# Designing a minibinder against a SPOR domain-containing protein

A site that mixes nonpolar side chains with charged ones poses a double problem: a binder must cover the oily surface without stranding polar groups away from water. Such was the site on this SPOR domain-containing protein from Cyanophyceae, the target of a 71-residue minibinder.

Target sequence: MVWNLLCKWSGICAIAWVVLSLPAQAACRLFSEPQRFNTQVVGDVIVIGYQPNRPYRVVVQDGSAATLARLRGCVLDAYLTRSPAGSYIHIASFSQRQDAETIRRILRRDGYPVRVIYRR

Starting binder: QKEYYDDDFENIKYDPETNTIKFEDPSALLLMENKKAPKLKIITEDKEVTYKILGAEKDDDGNTYLFVRKL

All structures and outcomes here came from computer prediction, with no binding measured. Each variant carried one binder mutation and was compared with the incumbent, the best design up to that point.

## The amino terminus and the approach to strand 2

Q1K placed a positive charge at the binder's first residue, where Gln1 had no lasting contact with the target. Predicted binding was essentially unchanged. Lys1 also found no partner, and the starting design remained the incumbent.

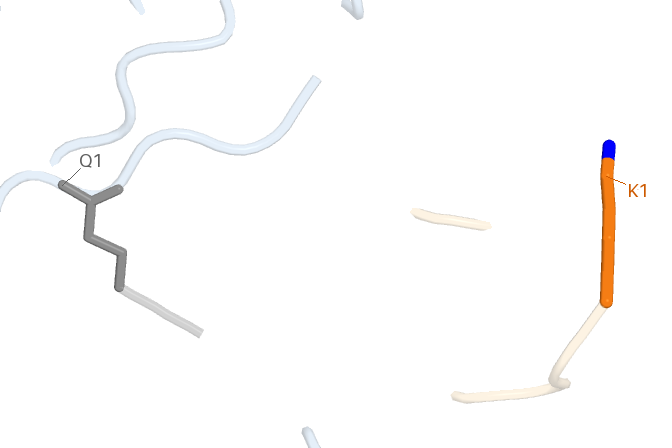
Q1K, with the old binder overlaid on the new pose, the old side chain gray and the new one orange; target residues, blue in close-ups, are too distant to appear. In every panel, a dashed line is a polar contact in that particular model; a bond that most other predictions lack is treated as absent in the text.

N34E introduced an acid in the binder's helix, where Asn34 rested against target Ile46. The model found no real gain or loss, so the incumbent stood. Glu34 gave up the contact, but binder Lys35 reached target Val41, perhaps compensating.

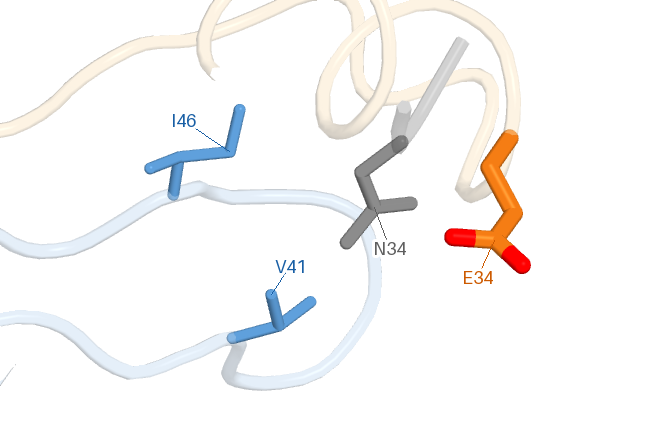
N34E with target Val41 and Ile46.

Q1E tried a negative charge in place of the unengaged Gln1. This variant was about as likely to bind, by the model, and was set aside. The pose shifted and binder Leu31 met target Thr39, but Glu1 stayed free. Neither charge seemed to matter at this position.

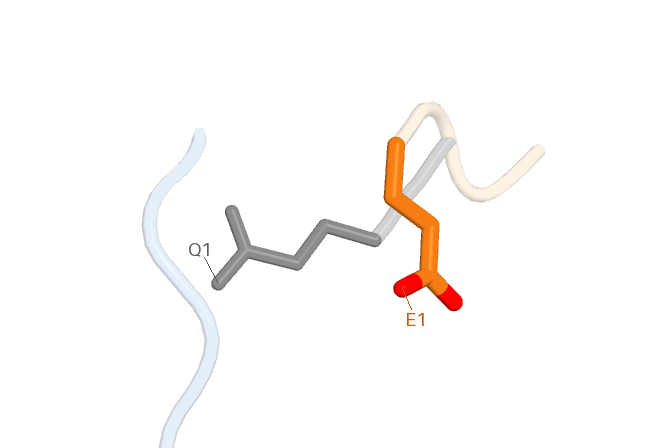
Q1E, with the old binder overlaid on the new pose and no target residue within range.

K39R altered the binder's strand 2, where Lys39 lay against target Val45 and shared backbone hydrogen bonding with target Ile46. Expected binding stayed level, and lysine was kept. Arg39 preserved those contacts and added a salt bridge and backbone bonding to target Asp44. Exposed salt bridges often yield little, because water already satisfies both charges.

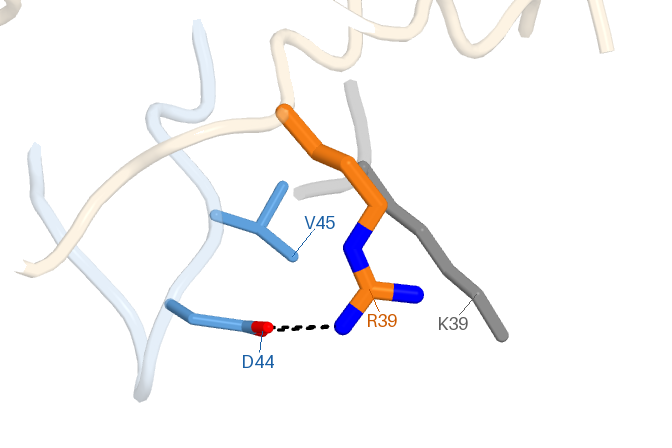
K39R with target Asp44 and Val45.

## The amino-terminal loop

D8M replaced an aspartate that only grazed target Tyr79 and Leu80. The result was a predicted gain, and this variant became the incumbent. Met8 settled against target Ile48 and Tyr79, while binder Phe9 lost Tyr79 and binder Tyr4 reached target Ser83 and Arg119. A flexible, nonpolar side chain probably suited this patch better than a carboxylate, which is costly to strip of water.

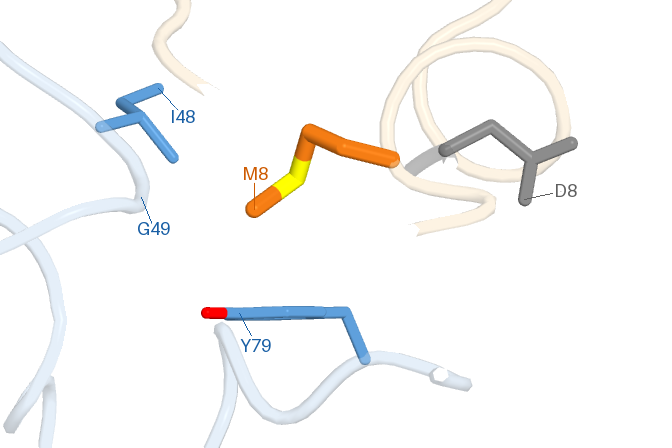
D8M with target Ile48, Gly49 and Tyr79.

## The binder's strands

I42T put a smaller, polar residue where binder Ile42 brushed target Ile48. The variant was expected to be a weaker binder and was dropped. The model could not place it reliably, so its contacts were unknown, but the position may have needed a larger nonpolar side chain.

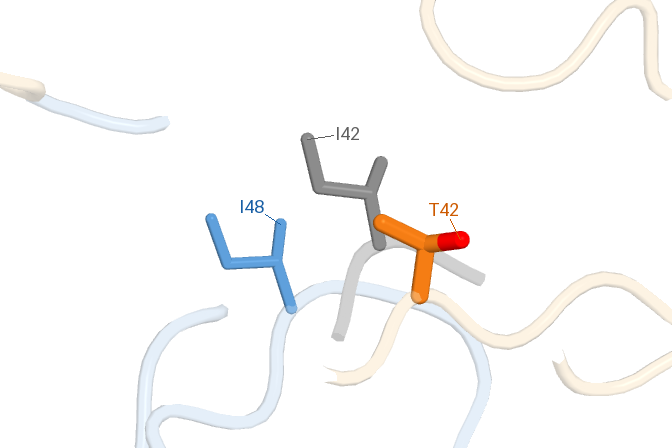
I42T with target Ile48.

T44R lengthened and charged a binder residue that made only glancing contact with target Tyr50. A predicted loss followed, and Thr44 stayed. Arg44 found no stable partner, while binder Glu45 lost its salt bridge to target Arg57 and binder Asp6 its hydrogen bond to target Thr81. The long side chain may have unsettled the neighboring contacts.

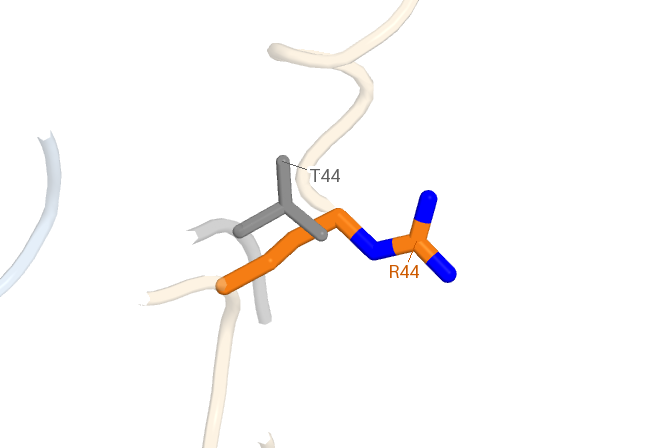
T44R, with no target residue near enough to draw.

L40Y enlarged binder Leu40, which sat against target Ile46 and Ile48. The variant was far less likely to bind, by the model, and was discarded. No dependable pose emerged. One plausible explanation was that a rigid ring with a hydroxyl could not fit the nonpolar space that leucine filled.

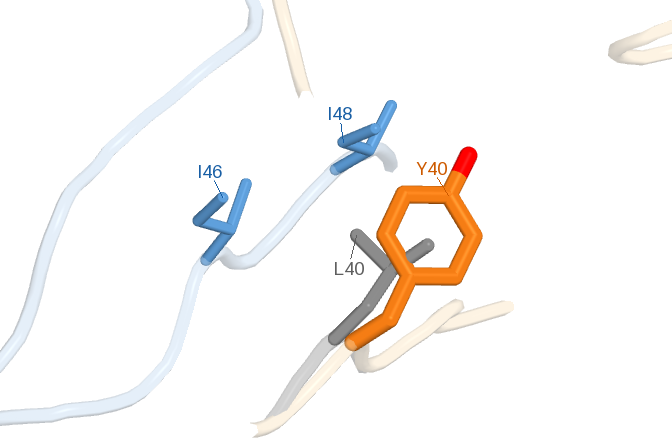
L40Y with target Ile46 and Ile48.

K39Y put a ring in place of Lys39, which in the incumbent touched target Val45 and bonded through its backbone to target Asp44 and Ile46. Predicted binding hardly moved, and the mutation was not adopted. Tyr39 kept these contacts and also leaned on Asp44, although binder Tyr4 and Asp6 lost target Ser83 and Thr81, respectively. With lysine, arginine and tyrosine all tolerated, the backbone appeared to do the main work here.

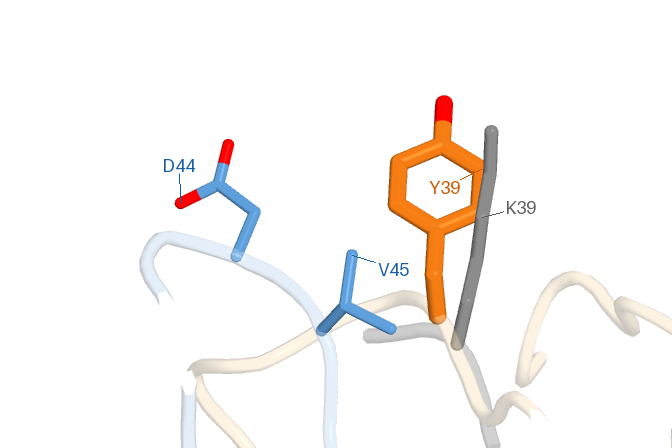
K39Y with target Asp44 and Val45.

F23R substituted a charge for the ring in binder strand 1 that contacted target Ile48. The model predicted a loss, leaving the incumbent in place. The variant's pose was too uncertain to interpret, but removing a large nonpolar partner from Ile48 was a likely cause.

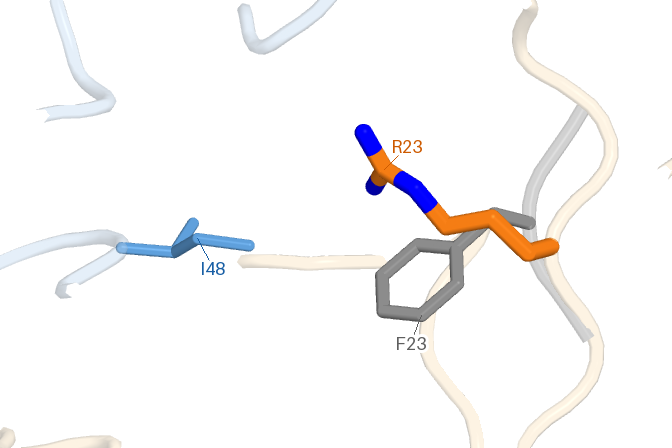
F23R, overlaid on the earlier design's pose, with target Ile48.

E48T changed Glu48 in binder strand 3, which had no persistent target contact. The computed outcome was neutral, and glutamate was retained. Thr48 likewise stayed clear of the target. Elsewhere, binder Glu10 lost a salt bridge to target Arg82 at no apparent cost.

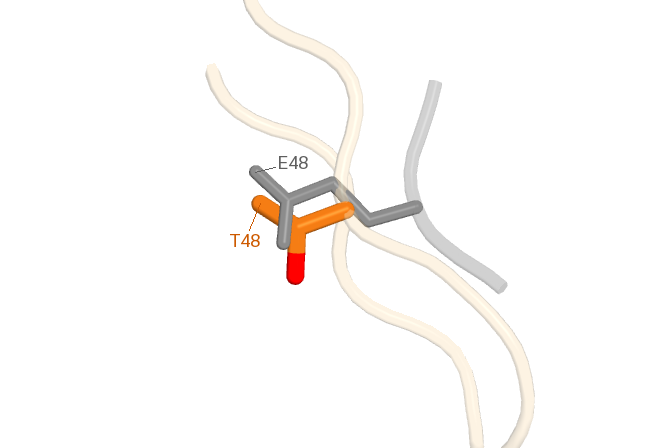
E48T, with no target residue in drawing range.

## The helix and neighboring strand 1

A28W greatly enlarged a binder helix residue that just reached target Arg36. This variant was more likely to bind, by the model, and became the incumbent, carrying D8M with it. Trp28 spread across target Arg36, Thr39, Ile48 and Asp77. The backbone of binder Ser27 gained a hydrogen bond to Arg36, while the Glu10 salt bridge to target Arg82 disappeared. The broad indole probably filled space that alanine had left open, and such rings pair well with both aliphatic groups and arginine.

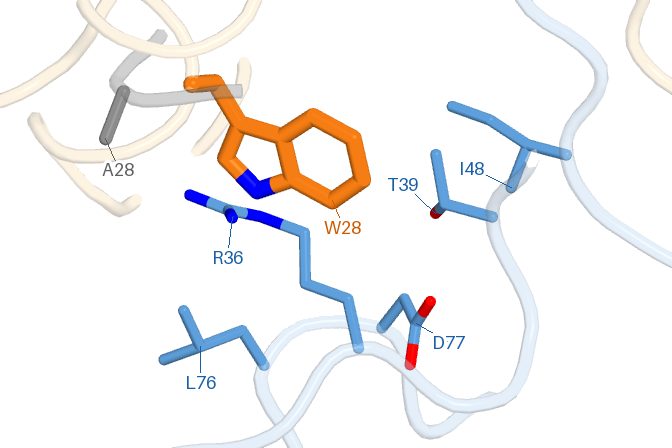
A28W, with the old binder overlaid on the new pose, among target Arg36, Thr39, Ile48, Leu76 and Asp77.

S27P replaced the binder serine that hydrogen-bonded to target Arg36 through both backbone and side chain. The variant was expected to bind more weakly and was rejected. Pro27 lay against target Leu76 instead. Binder Leu30 and Glu33 picked up Arg36, but binder Asp6 and Asp7 lost their hold on target Thr81 and Leu80. Proline lacks a hydroxyl and constrains the backbone, which may have cost the Arg36 bonds and displaced the distant loop.

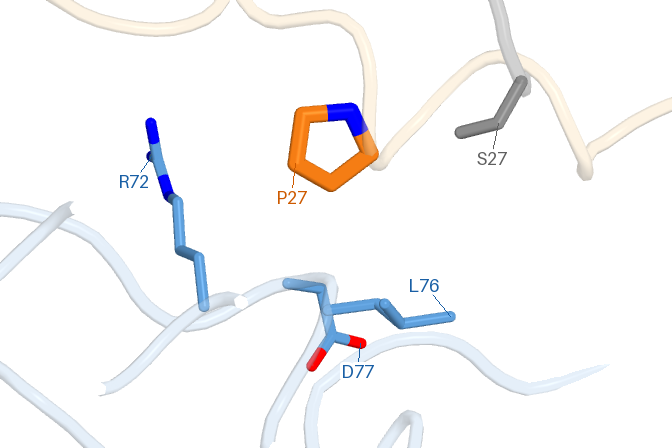
S27P, with the old binder overlaid on the new pose, near target Arg72, Leu76 and Asp77.

F23V shortened the binder side chain that met target Ile48 while keeping it nonpolar. The outcome was a predicted loss, so Phe23 remained. Val23 no longer engaged the target. Together with F23R, this suggested that the position needed both reach and nonpolar character.

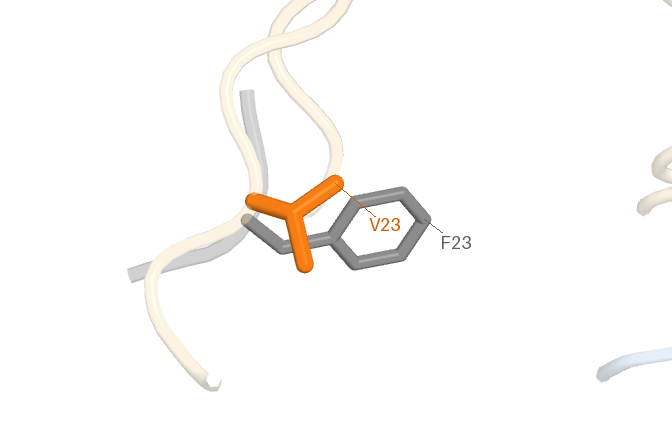
F23V, with the old binder overlaid on the new pose and no target residue close enough to show.

## Strand 2 and the loop before it

I42L moved the branch point of binder Ile42, which only skimmed target Ile48. The variant was expected to be a stronger binder and took over as incumbent. Leu42 made fuller contact with Ile48, and binder Phe9 regained target Tyr79, although binder Tyr4, Tyr5 and Asp6 each gave up a contact. Since threonine had fared worse here, the likely preference was for a nonpolar side chain with its bulk farther from the backbone.

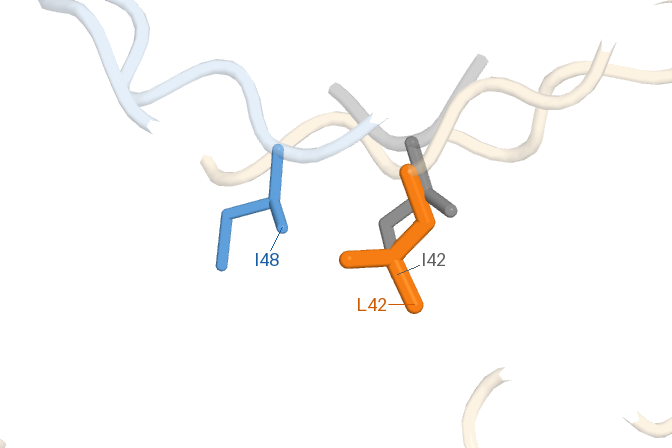
I42L with target Ile48.

P38K replaced a binder loop proline that rested against target Asp44. The model predicted a gain, and the mutation joined the incumbent. Lys38 kept that contact and added backbone hydrogen bonding to Asp44, while binder Leu31 and Lys41 gained side-chain contact with target Ile46 and Val47, respectively. No salt bridge appeared at Lys38, so the benefit probably came from a less constrained backbone that could extend the strand pairing.

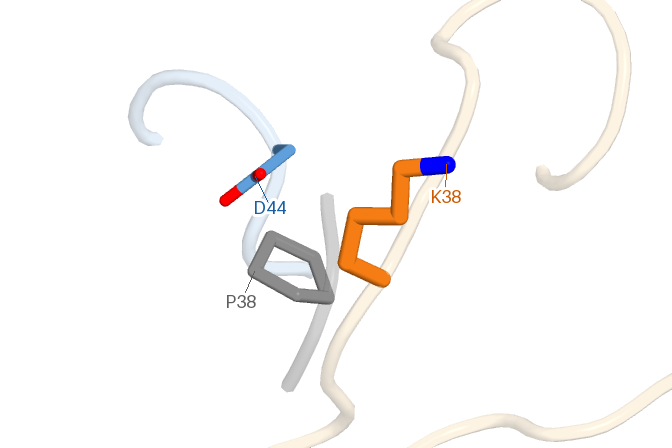
P38K with target Asp44.

T44F placed an aromatic ring at binder Thr44, a marginal neighbor of target Tyr50. The variant was less likely to bind, by the model, and was not kept. Phe44 reached target Tyr79 and Thr81, but binder Glu45 lost its contact with Tyr50. Both large replacements at position 44 had thus disturbed Glu45, suggesting that a compact residue helped keep it seated.

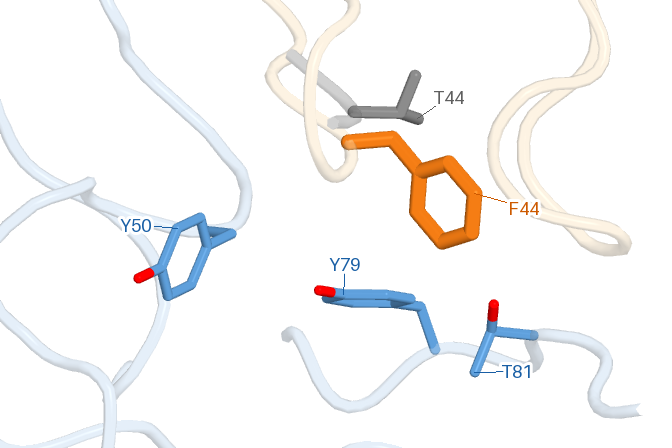
T44F with target Tyr50, Tyr79 and Thr81.

## The assembled interface

The best design combined D8M, A28W, I42L and P38K. It had a confidently modelled interface and was expected to be a far stronger binder than the starting design.

Final binder: QKEYYDDMFENIKYDPETNTIKFEDPSWLLLMENKKAKKLKLITEDKEVTYKILGAEKDDDGNTYLFVRKL

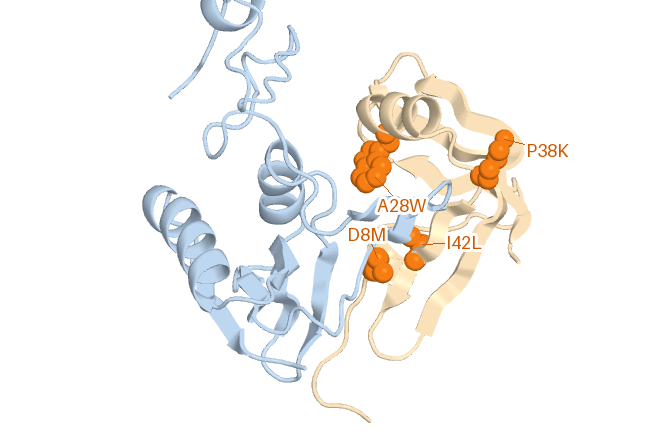
The final complex, with the target pale blue, the binder pale orange and the side chains that differ from the start as orange spheres.

## What this target wants from a binder

The predictions favored a binder strand paired with the target's backbone from Asp44 to Tyr50, using binder positions 38, 39, 41 and 43. Position 38 did better with lysine than proline, whereas position 39 accepted varied side chains.

They also favored surrounding target Ile48 with well-fitted nonpolar groups: methionine at binder position 8, phenylalanine at 23, tryptophan at 28 and leucines at 40 and 42. Binder Ile12 shared this patch but was never varied. Around it, polar contacts joined binder Ser27 to target Arg36, binder Glu45 to target Arg57 and Arg119, and binder Asp6, Asp7 and Asn11 to target Arg72 and Leu80 through Arg82.

The changes to avoid, by the model, were tyrosine at 40 above all, then charge or reduced reach at 23, threonine at 42, proline at 27 and bulk at 44. Changing charge away from the interface, at binder positions 1 and 48, offered no predicted benefit.